Side-chain preferences of a nanobody directed at a DUF1488 family protein

The surface that the nanobody covers on its target, a DUF1488 family protein from Oricola, is largely helical and mixes aromatic and aliphatic side chains with acidic and other polar ones. All structures and binding effects described here are computed, and none is measured.

The target sequence is: MALKFLDDMSYFDHRRQQMRFVAHDGSKAVSFRIELDAFYSPGIEDSGGETDYLGAFYQNLDAIHAAAQAAYQKGGRSSYFLSNEDLRS

The starting nanobody, numbered sequentially along its chain, is: QVQLQESGGGLVQPGGSLRLSCAASGSISSLDVVGWYRQAPGKQREPVAISTPRNPPTYAEPVKGRFTISRDNAQNKVYLQMNSLKPEDTAVYYCWLYESRRSSNSWGQGTQVTVSS

Here is the predicted structure of the unmutated complex.
């Protein structure tokens, strides 16, 4: 089952410090959340803030989509949280 | 494949201003993400300003209030207005485009900005 990612629907959730993005499996909407702290050292969370997280998201998007697809094939759920371990595959 | 070309870099005194332009060889969609990155000598490339389709532009903390990203999708151009320039802004500045419909990144070759008296 191949996901179609809607990258124009992506946004940064300030409250949770996560990127959120959406894909479709046909007509089924599948949502994802990901913490991007693994892309940066722990002491840099305020250097650019949202800009740093957006940069990391788009610069790693191939890996993020691959991790999202792999998680979806395992469970078939409509909502997922991706961890740093999911990105290291 | 879309090609990006920066211009407008140069040597400027502290406190001065520069306007960087980025010309795209193809169409820039309102669904695309555009941005500017910079790389100072001996440092990693870092994002400076990013404009997404659904949110106001975001800026790295050192440049907030001094830099403004804008785009003219009709002319396939992206701009960075840089005011109140400081020596620490010295870097090669790269235009960046993420084409949402193609899921692809494109980078310019960079333009040198040097802030020195």
């Amino acid at each position: 089952m191949a996901l179609k990612f809607l990258d124009d629907m992506s946004y940064f959730d300030h409250r949770r410090q996560q990127m959120r993005f959406v894909a479709h499996d046909g007509s089924k909407a599948v949502s994802f959340r990901i913490e991007l702290d693994a892309f940066y050292s722990p002491g840099i969370e305020d250097s650019g803030g949202e800009t740093d997280y957006l940069g990391a998201f788009y610069q790693n998007l191939d890996a993020i989509h691959a991790a999202a697809q792999a998680a979806y094939q395992k469970g078939g759920r409509s909502s997922y949280f991706l961890s740093n371990e999911d990105l290291r595959s | 494949q879309v090609q990006l070309q920066e211009s407008g870099g140069g040597l400027v005194q502290p406190g001065g201003s520069l306007r960087l332009s980025c010309a795209a060889s193809g169409s820039i969609s309102s669904l695309d993400v555009v941005g500017w990155y910079r790389q100072a000598p001996g440092k990693q490339r870092e994002p400076v300003a990013i404009s997404t389709p659904r949110n106001p532009p975001t800026y790295a903390e050192p440049v907030k209030g001094r830099f403004t990203i804008s785009r003219d999708n009709a002319q396939n151009k992206v701009y960075l207005q840089m005011n109140s320039l400081k020596p620490e802004d010295t870097a090669v500045y790269y235009c960046w485009l993420y084409e949402s419909r193609r899921s692809s990144n494109s980078w310019g070759q960079g333009t040198q900005v040097t802030v020195s008296s």

Initially, the binder's CDR2 lies against target Asp8, Met9, Glu50, Thr51 and Leu54, while CDR1 and CDR3 meet at target Tyr58 and the framework reaches target Gln59. Each mutant is made from, and compared with, the best design so far, called the template. All mutations are in the binder.

Once p.Thr52Tyr and p.Tyr59Asn are introduced in CDR2, the predicted interaction weakens. Binder Thr52 only grazes target Leu54, whereas tyrosine rests on both Leu54 and Tyr58. Binder Asn59 keeps the backbone hydrogen bond to target Thr51. Although contacts form elsewhere, binder Ile50 loses target Leu54, so the new ring may displace existing packing.

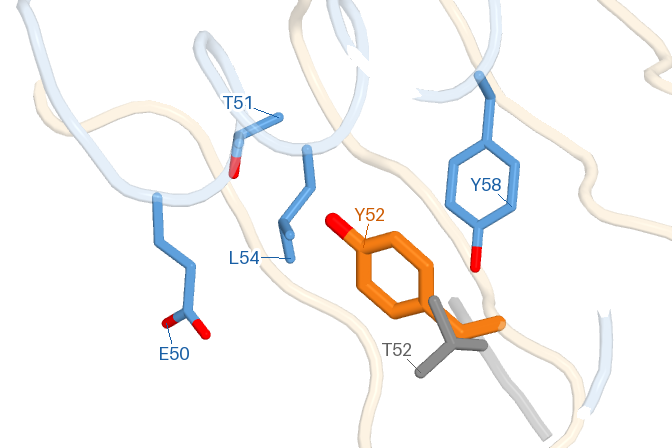
Mutation p.Thr52Tyr beside target Thr51, Leu54 and Tyr58, with the old side chain gray, the new one orange and target residues blue. In every panel, a dashed line is a polar contact in that particular model; the description keeps to bonds found in a majority of the models.

The next changes are p.Leu31Ala in CDR1 and p.Thr58Ala in CDR2, and the predicted outcome is an improvement. Binder Ala31 still meets target Asp8. Ala58 retains target Glu50 but gives up the threonine's contacts with Thr51 and Leu54. The salt bridge from binder Arg54 to target Asp8 also goes, while binder Asn55 gains a hydrogen bond to the target Phe12 backbone, and binder Trp96 and Asn105 reach target Gln59. Smaller side chains may let the binder settle differently. This mutant becomes the template.

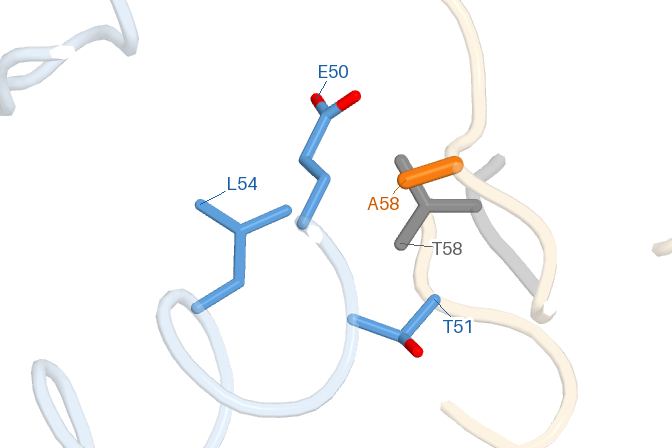
Mutation p.Thr58Ala beside target Glu50, Thr51 and Leu54.

After p.Pro53Val and p.Arg54Trp, the binder is expected to hold the target far more loosely than the template does. In the template, these CDR2 residues brush target Asp8 and lie against Met9, respectively. The mutant has no reliable placement; losing the proline's rigidity or adding a bulky indole could each disturb the loop.

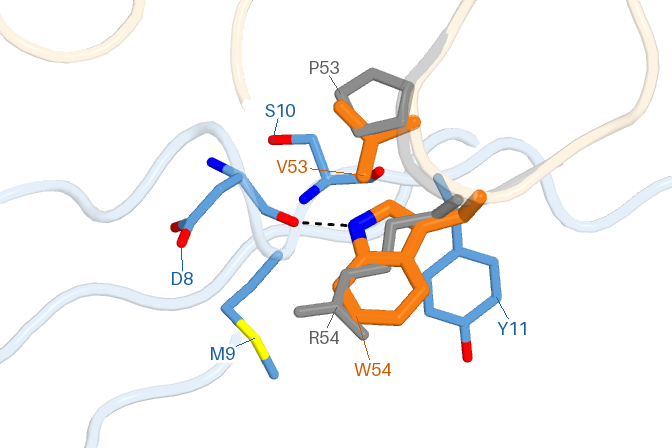
Mutations p.Arg54Trp and p.Pro53Val near target Asp8, Met9 and Tyr11.

Relative to the template, a mutant carrying p.Asn55Thr, p.Trp96Asn and p.Tyr98Lys is predicted to bind far worse. Binder Trp96 and Tyr98, in CDR3, normally share target Tyr58 and extend to Gln59 and Leu61, respectively. Polar replacements probably strip away this aromatic cover, and the Asn55 bond to the target backbone is also at risk. No dependable complex emerges.

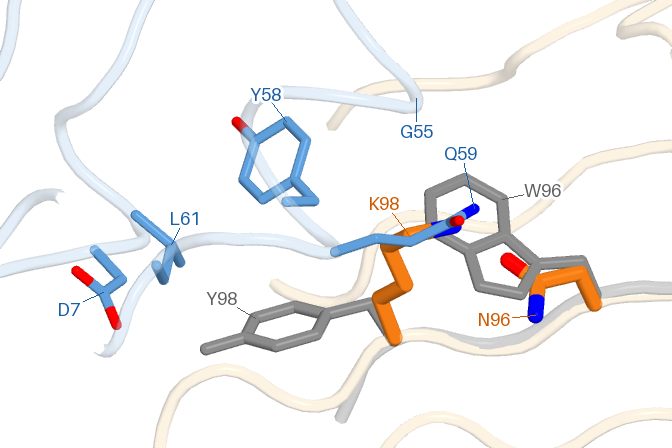
Mutations p.Tyr98Lys and p.Trp96Asn, overlaid on the template's pose, near target Tyr58, Gln59 and Leu61.

With p.Val33Leu, p.Ile50Val and p.Ser100Gly, the modelled interaction weakens sharply. Binder Val33 in CDR1 sits on target Tyr58, Ile50 in CDR2 on target Thr51 and Leu54, and Ser100 in CDR3 just reaches target Asp7. The mutant's orientation is uncertain, but enlarging one aliphatic residue and shortening another may spoil a close fit to the helix.

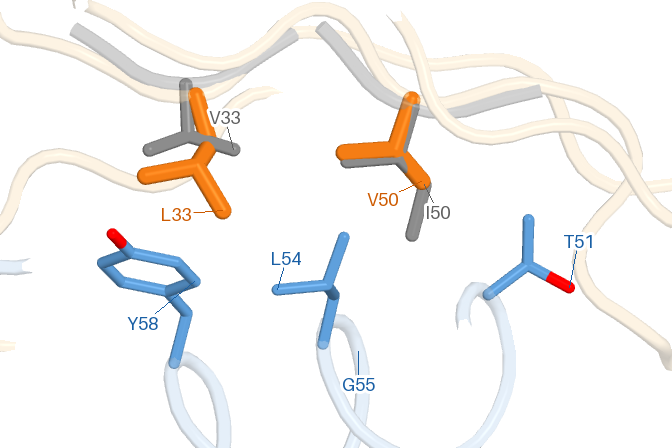
Mutations p.Val33Leu and p.Ile50Val, overlaid on the template's pose, near target Thr51, Leu54 and Tyr58.

The binder next receives p.Asn55Leu, p.Trp96His and p.Asn105Asp, and the computed result is a steep decline. Leucine lacks the amide that bonds to target Phe12, histidine offers target Tyr58 a smaller ring, and aspartate brings a CDR3 charge beside target Gln59. Without a trustworthy pose, these possible costs cannot be separated.

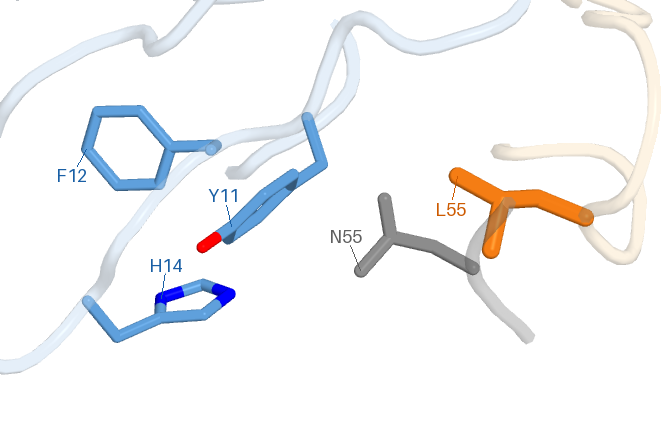
Mutation p.Asn55Leu beside target Tyr11, Phe12 and His14.

After p.Pro53Ala and p.Asn105Gln, the predicted hold is much looser than the template's. Binder Ala53 skims target Asp8, as proline does. Gln105 goes beyond the asparagine's packing to form hydrogen bonds with target Gln59 and the Tyr58 backbone. However, binder Tyr37 loses its bond to target Gln59, Asn55 its bond to target Phe12, and Pro47 its contact with target Asp52. These losses appear to outweigh the local gain.

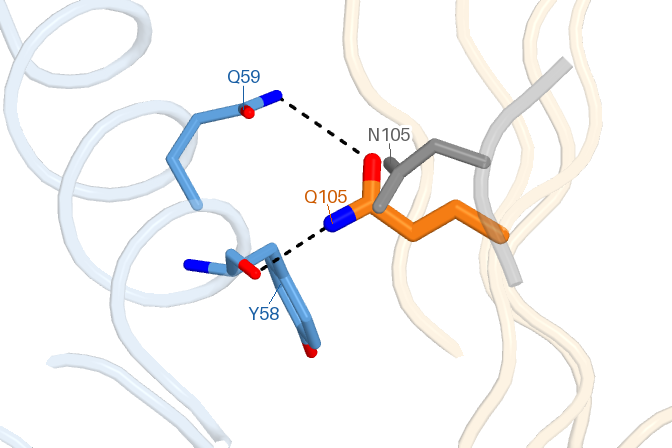
Mutation p.Asn105Gln beside target Tyr58 and Gln59.

Compared with the template, the pair p.Asn55Met and p.Ser103Leu is predicted to bind worse. Binder Met55 still leans on target Tyr11 but cannot reproduce the hydrogen bond to the Phe12 backbone, a plausible cost. Leu103 in CDR3 adds only a faint touch of target His65 to the serine's marginal contact with Asp7, and binder Trp96 loses target Gln59.

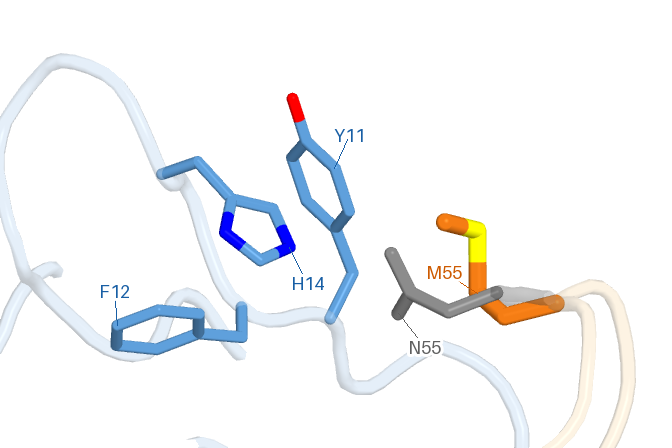
Mutation p.Asn55Met beside target Tyr11, Phe12 and His14.

Once p.Asn55Tyr and p.Asn105Gln are introduced, the computed interaction weakens. Binder Tyr55 likewise keeps target Tyr11 and forfeits the Phe12 bond. Gln105 bonds to the target Tyr58 backbone, and the binder's Arg54 salt bridge returns, but binder Tyr37, Pro47 and Trp96 all lose contacts. Both Gln105 mutants lack the Tyr37 bond to target Gln59, suggesting that the longer amide disturbs this region.

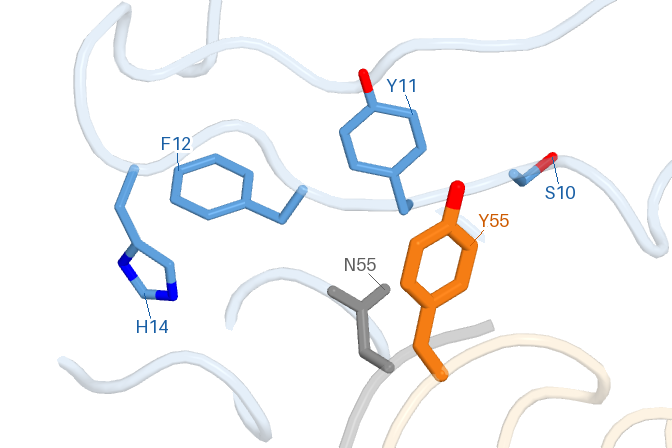
Mutation p.Asn55Tyr beside target Tyr11, Phe12 and His14.

Another mutant combines p.Ala31Pro and p.Tyr98Phe, and the predicted outcome is essentially no change. Binder Pro31 meets target Asp8 as alanine does. Phe98 loses the hydrogen bond to target Asp7 but stays against Tyr58 and Leu61, which suggests that the ring matters more than its hydroxyl. The template is retained.

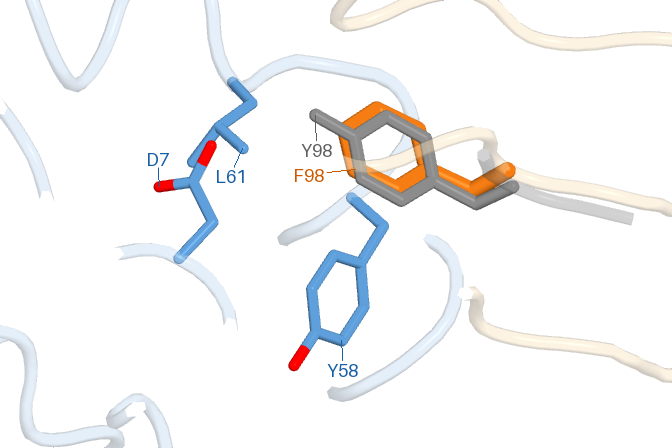
Mutation p.Tyr98Phe beside target Asp7, Tyr58 and Leu61.

After p.Arg54Leu, p.Asn55Gln and p.Ser103Gly, the binder is expected to hold the target more tightly than the template does. Binder Leu54 preserves the arginine's contact with target Met9 and adds Tyr11, both suitable partners for a hydrophobic side chain. Gln55 keeps target Tyr11 and the Phe12 backbone bond, and now also packs against Phe12. Gly103 relinquishes a marginal contact with target Asp7. The richer CDR2 packing plausibly explains the gain, and all three mutations enter the template.

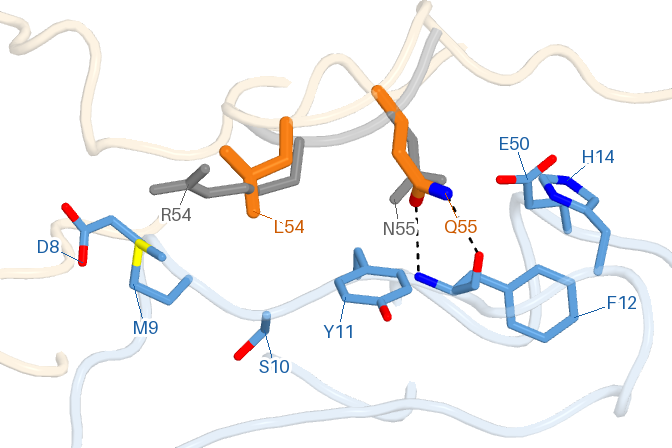
Mutations p.Arg54Leu and p.Asn55Gln near target Met9, Tyr11 and Phe12.

Against this template, a mutant with p.Val33Ala, p.Ile50Trp and p.Trp96Thr is predicted to bind far worse. Binder Val33 and Trp96 both cover target Tyr58, and shrinking them probably leaves it exposed. Tryptophan may also crowd target Thr51 and Leu54, where binder Ile50 fits. The mutant cannot be positioned with confidence.

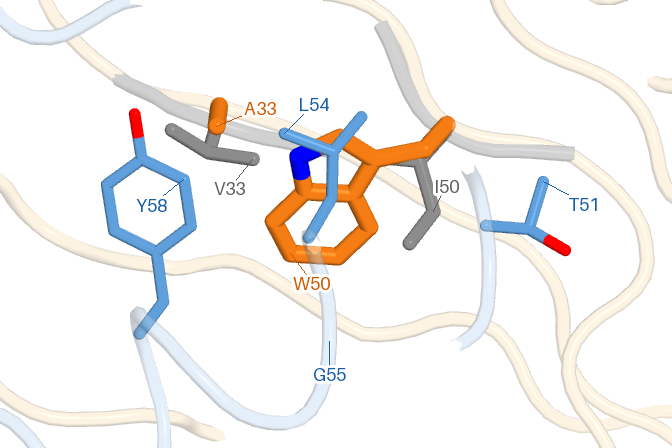
Mutations p.Ile50Trp and p.Val33Ala, overlaid on the template's pose, near target Thr51, Leu54 and Tyr58.

With p.Thr52Ala and p.Leu54Val, the modelled interaction weakens greatly. Binder Thr52 by now rests on target Leu54, whereas alanine merely brushes Tyr58. Binder Val54 only skims target Asp8, Met9 and Ser10 in place of the leucine's packing on Met9 and Tyr11, and binder Gln55 no longer packs against target Phe12. The shorter side chains seem to lack the necessary reach.

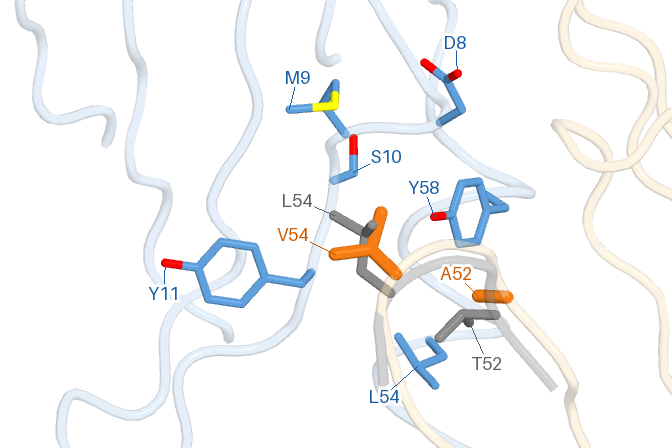
Mutations p.Leu54Val and p.Thr52Ala near target Met9, Tyr11, Leu54 and Tyr58.

The changes p.Gln55Arg and p.Tyr98Met follow, and the computed outcome is a large decline. Arginine replaces the neutral amide bonded to target Phe12 with a long, charged group, while methionine removes the ring lying on target Asp7, Tyr58 and Leu61. Either could be responsible, and no credible pose is available to distinguish them.

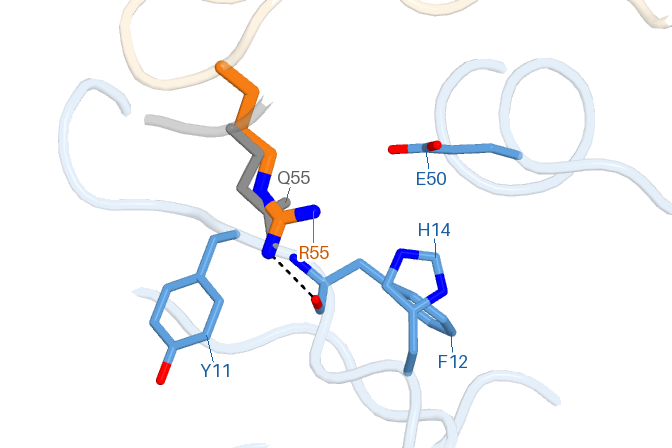
Mutation p.Gln55Arg beside target Tyr11, Phe12 and His14.

After p.Ala58Gly and p.Asn105Phe, the predicted hold is far looser than the template's. Glycine removes the methyl group that meets target Glu50. Phenylalanine cannot supply the side-chain hydrogen bond that binder Asn105 now makes to the target Tyr58 backbone, and may be too bulky beside Gln59. The complex is too uncertain to confirm either explanation.

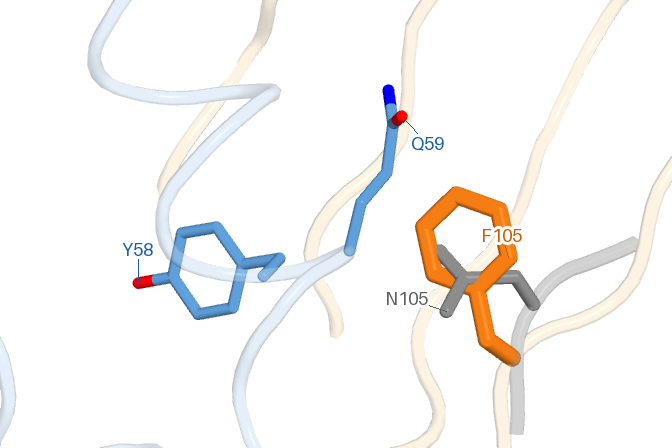
Mutation p.Asn105Phe beside target Tyr58 and Gln59.

Relative to the template, the combination of p.Ala31Gly and p.Tyr98Trp is predicted to bind better. Binder Gly31 keeps only a glancing contact with target Asp8, from which binder Pro53 also withdraws. Trp98 loses the hydrogen bond to target Asp7 but still packs against Asp7, Tyr58 and Leu61. Its broader ring may cover them more fully, although the contacts alone do not explain the gain. Both mutations are carried forward.

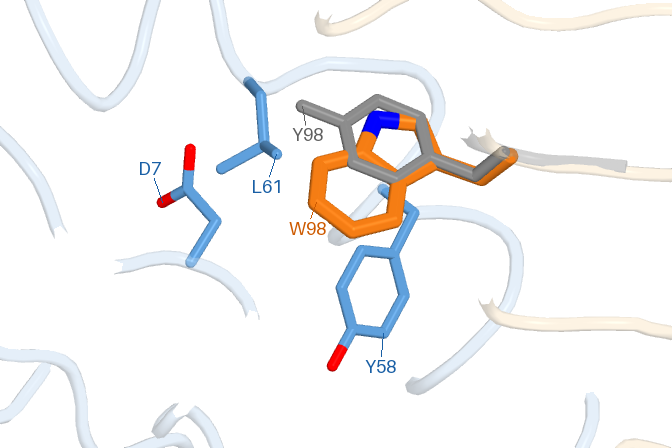
Mutation p.Tyr98Trp beside target Asp7, Tyr58 and Leu61.

Once p.Thr52Asp and p.Leu54Ala are introduced, the predicted interaction weakens severely. Aspartate would put a charge against the hydrophobic target Leu54, where binder Thr52 sits, and alanine is probably too short to replace the binder leucine on target Met9. No reliable binding arrangement is found.

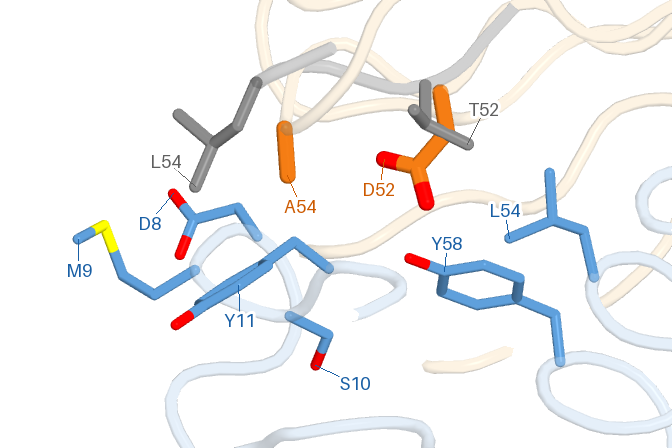
Mutations p.Thr52Asp and p.Leu54Ala, overlaid on the template's pose, near target Met9, Leu54 and Tyr58.

The best design overall carries p.Leu31Gly, p.Arg54Leu, p.Asn55Gln, p.Thr58Ala, p.Tyr98Trp and p.Ser103Gly. It is predicted to bind far better than the starting nanobody, through a confidently modelled interface.

Its sequence is: QVQLQESGGGLVQPGGSLRLSCAASGSISSGDVVGWYRQAPGKQREPVAISTPLQPPAYAEPVKGRFTISRDNAQNKVYLQMNSLKPEDTAVYYCWLWESRRGSNSWGQGTQVTVSS

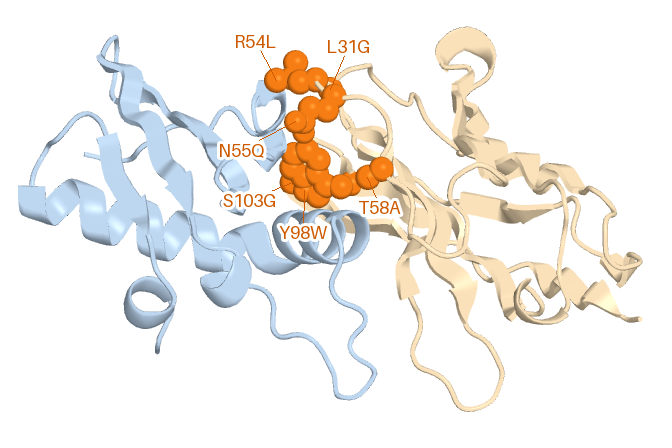
The final complex, with the target pale blue, the binder pale orange and side chains that differ from the start shown as orange spheres.

Because every mutant combines mutations, preferences at single positions remain inferences. The predictions favor a binder that surrounds target Tyr58 with Val33 and aromatic rings at positions 96 and 98, the latter also covering target Leu61. Binder Ile50 and Thr52 suit target Leu54, and a small alanine at binder position 58 suits target Glu50. At the other patch, they favor leucine at binder position 54 against target Met9, and an amide at 55, glutamine in the best design, that bonds to the target Phe12 backbone. Binder Tyr37 and Asn105 provide polar partners around target Gln59, while positions 31 and 103 need little or no side chain.

The predictions disfavor removing the CDR3 rings, resizing binder residues 33, 50 and 52, shortening binder Leu54, and replacing Pro53, Asn105 or the amide at 55. The salt bridge to target Asp8 and the hydrogen bond to target Asp7 appear dispensable, and new contacts seem to offer little when they come at the expense of established ones.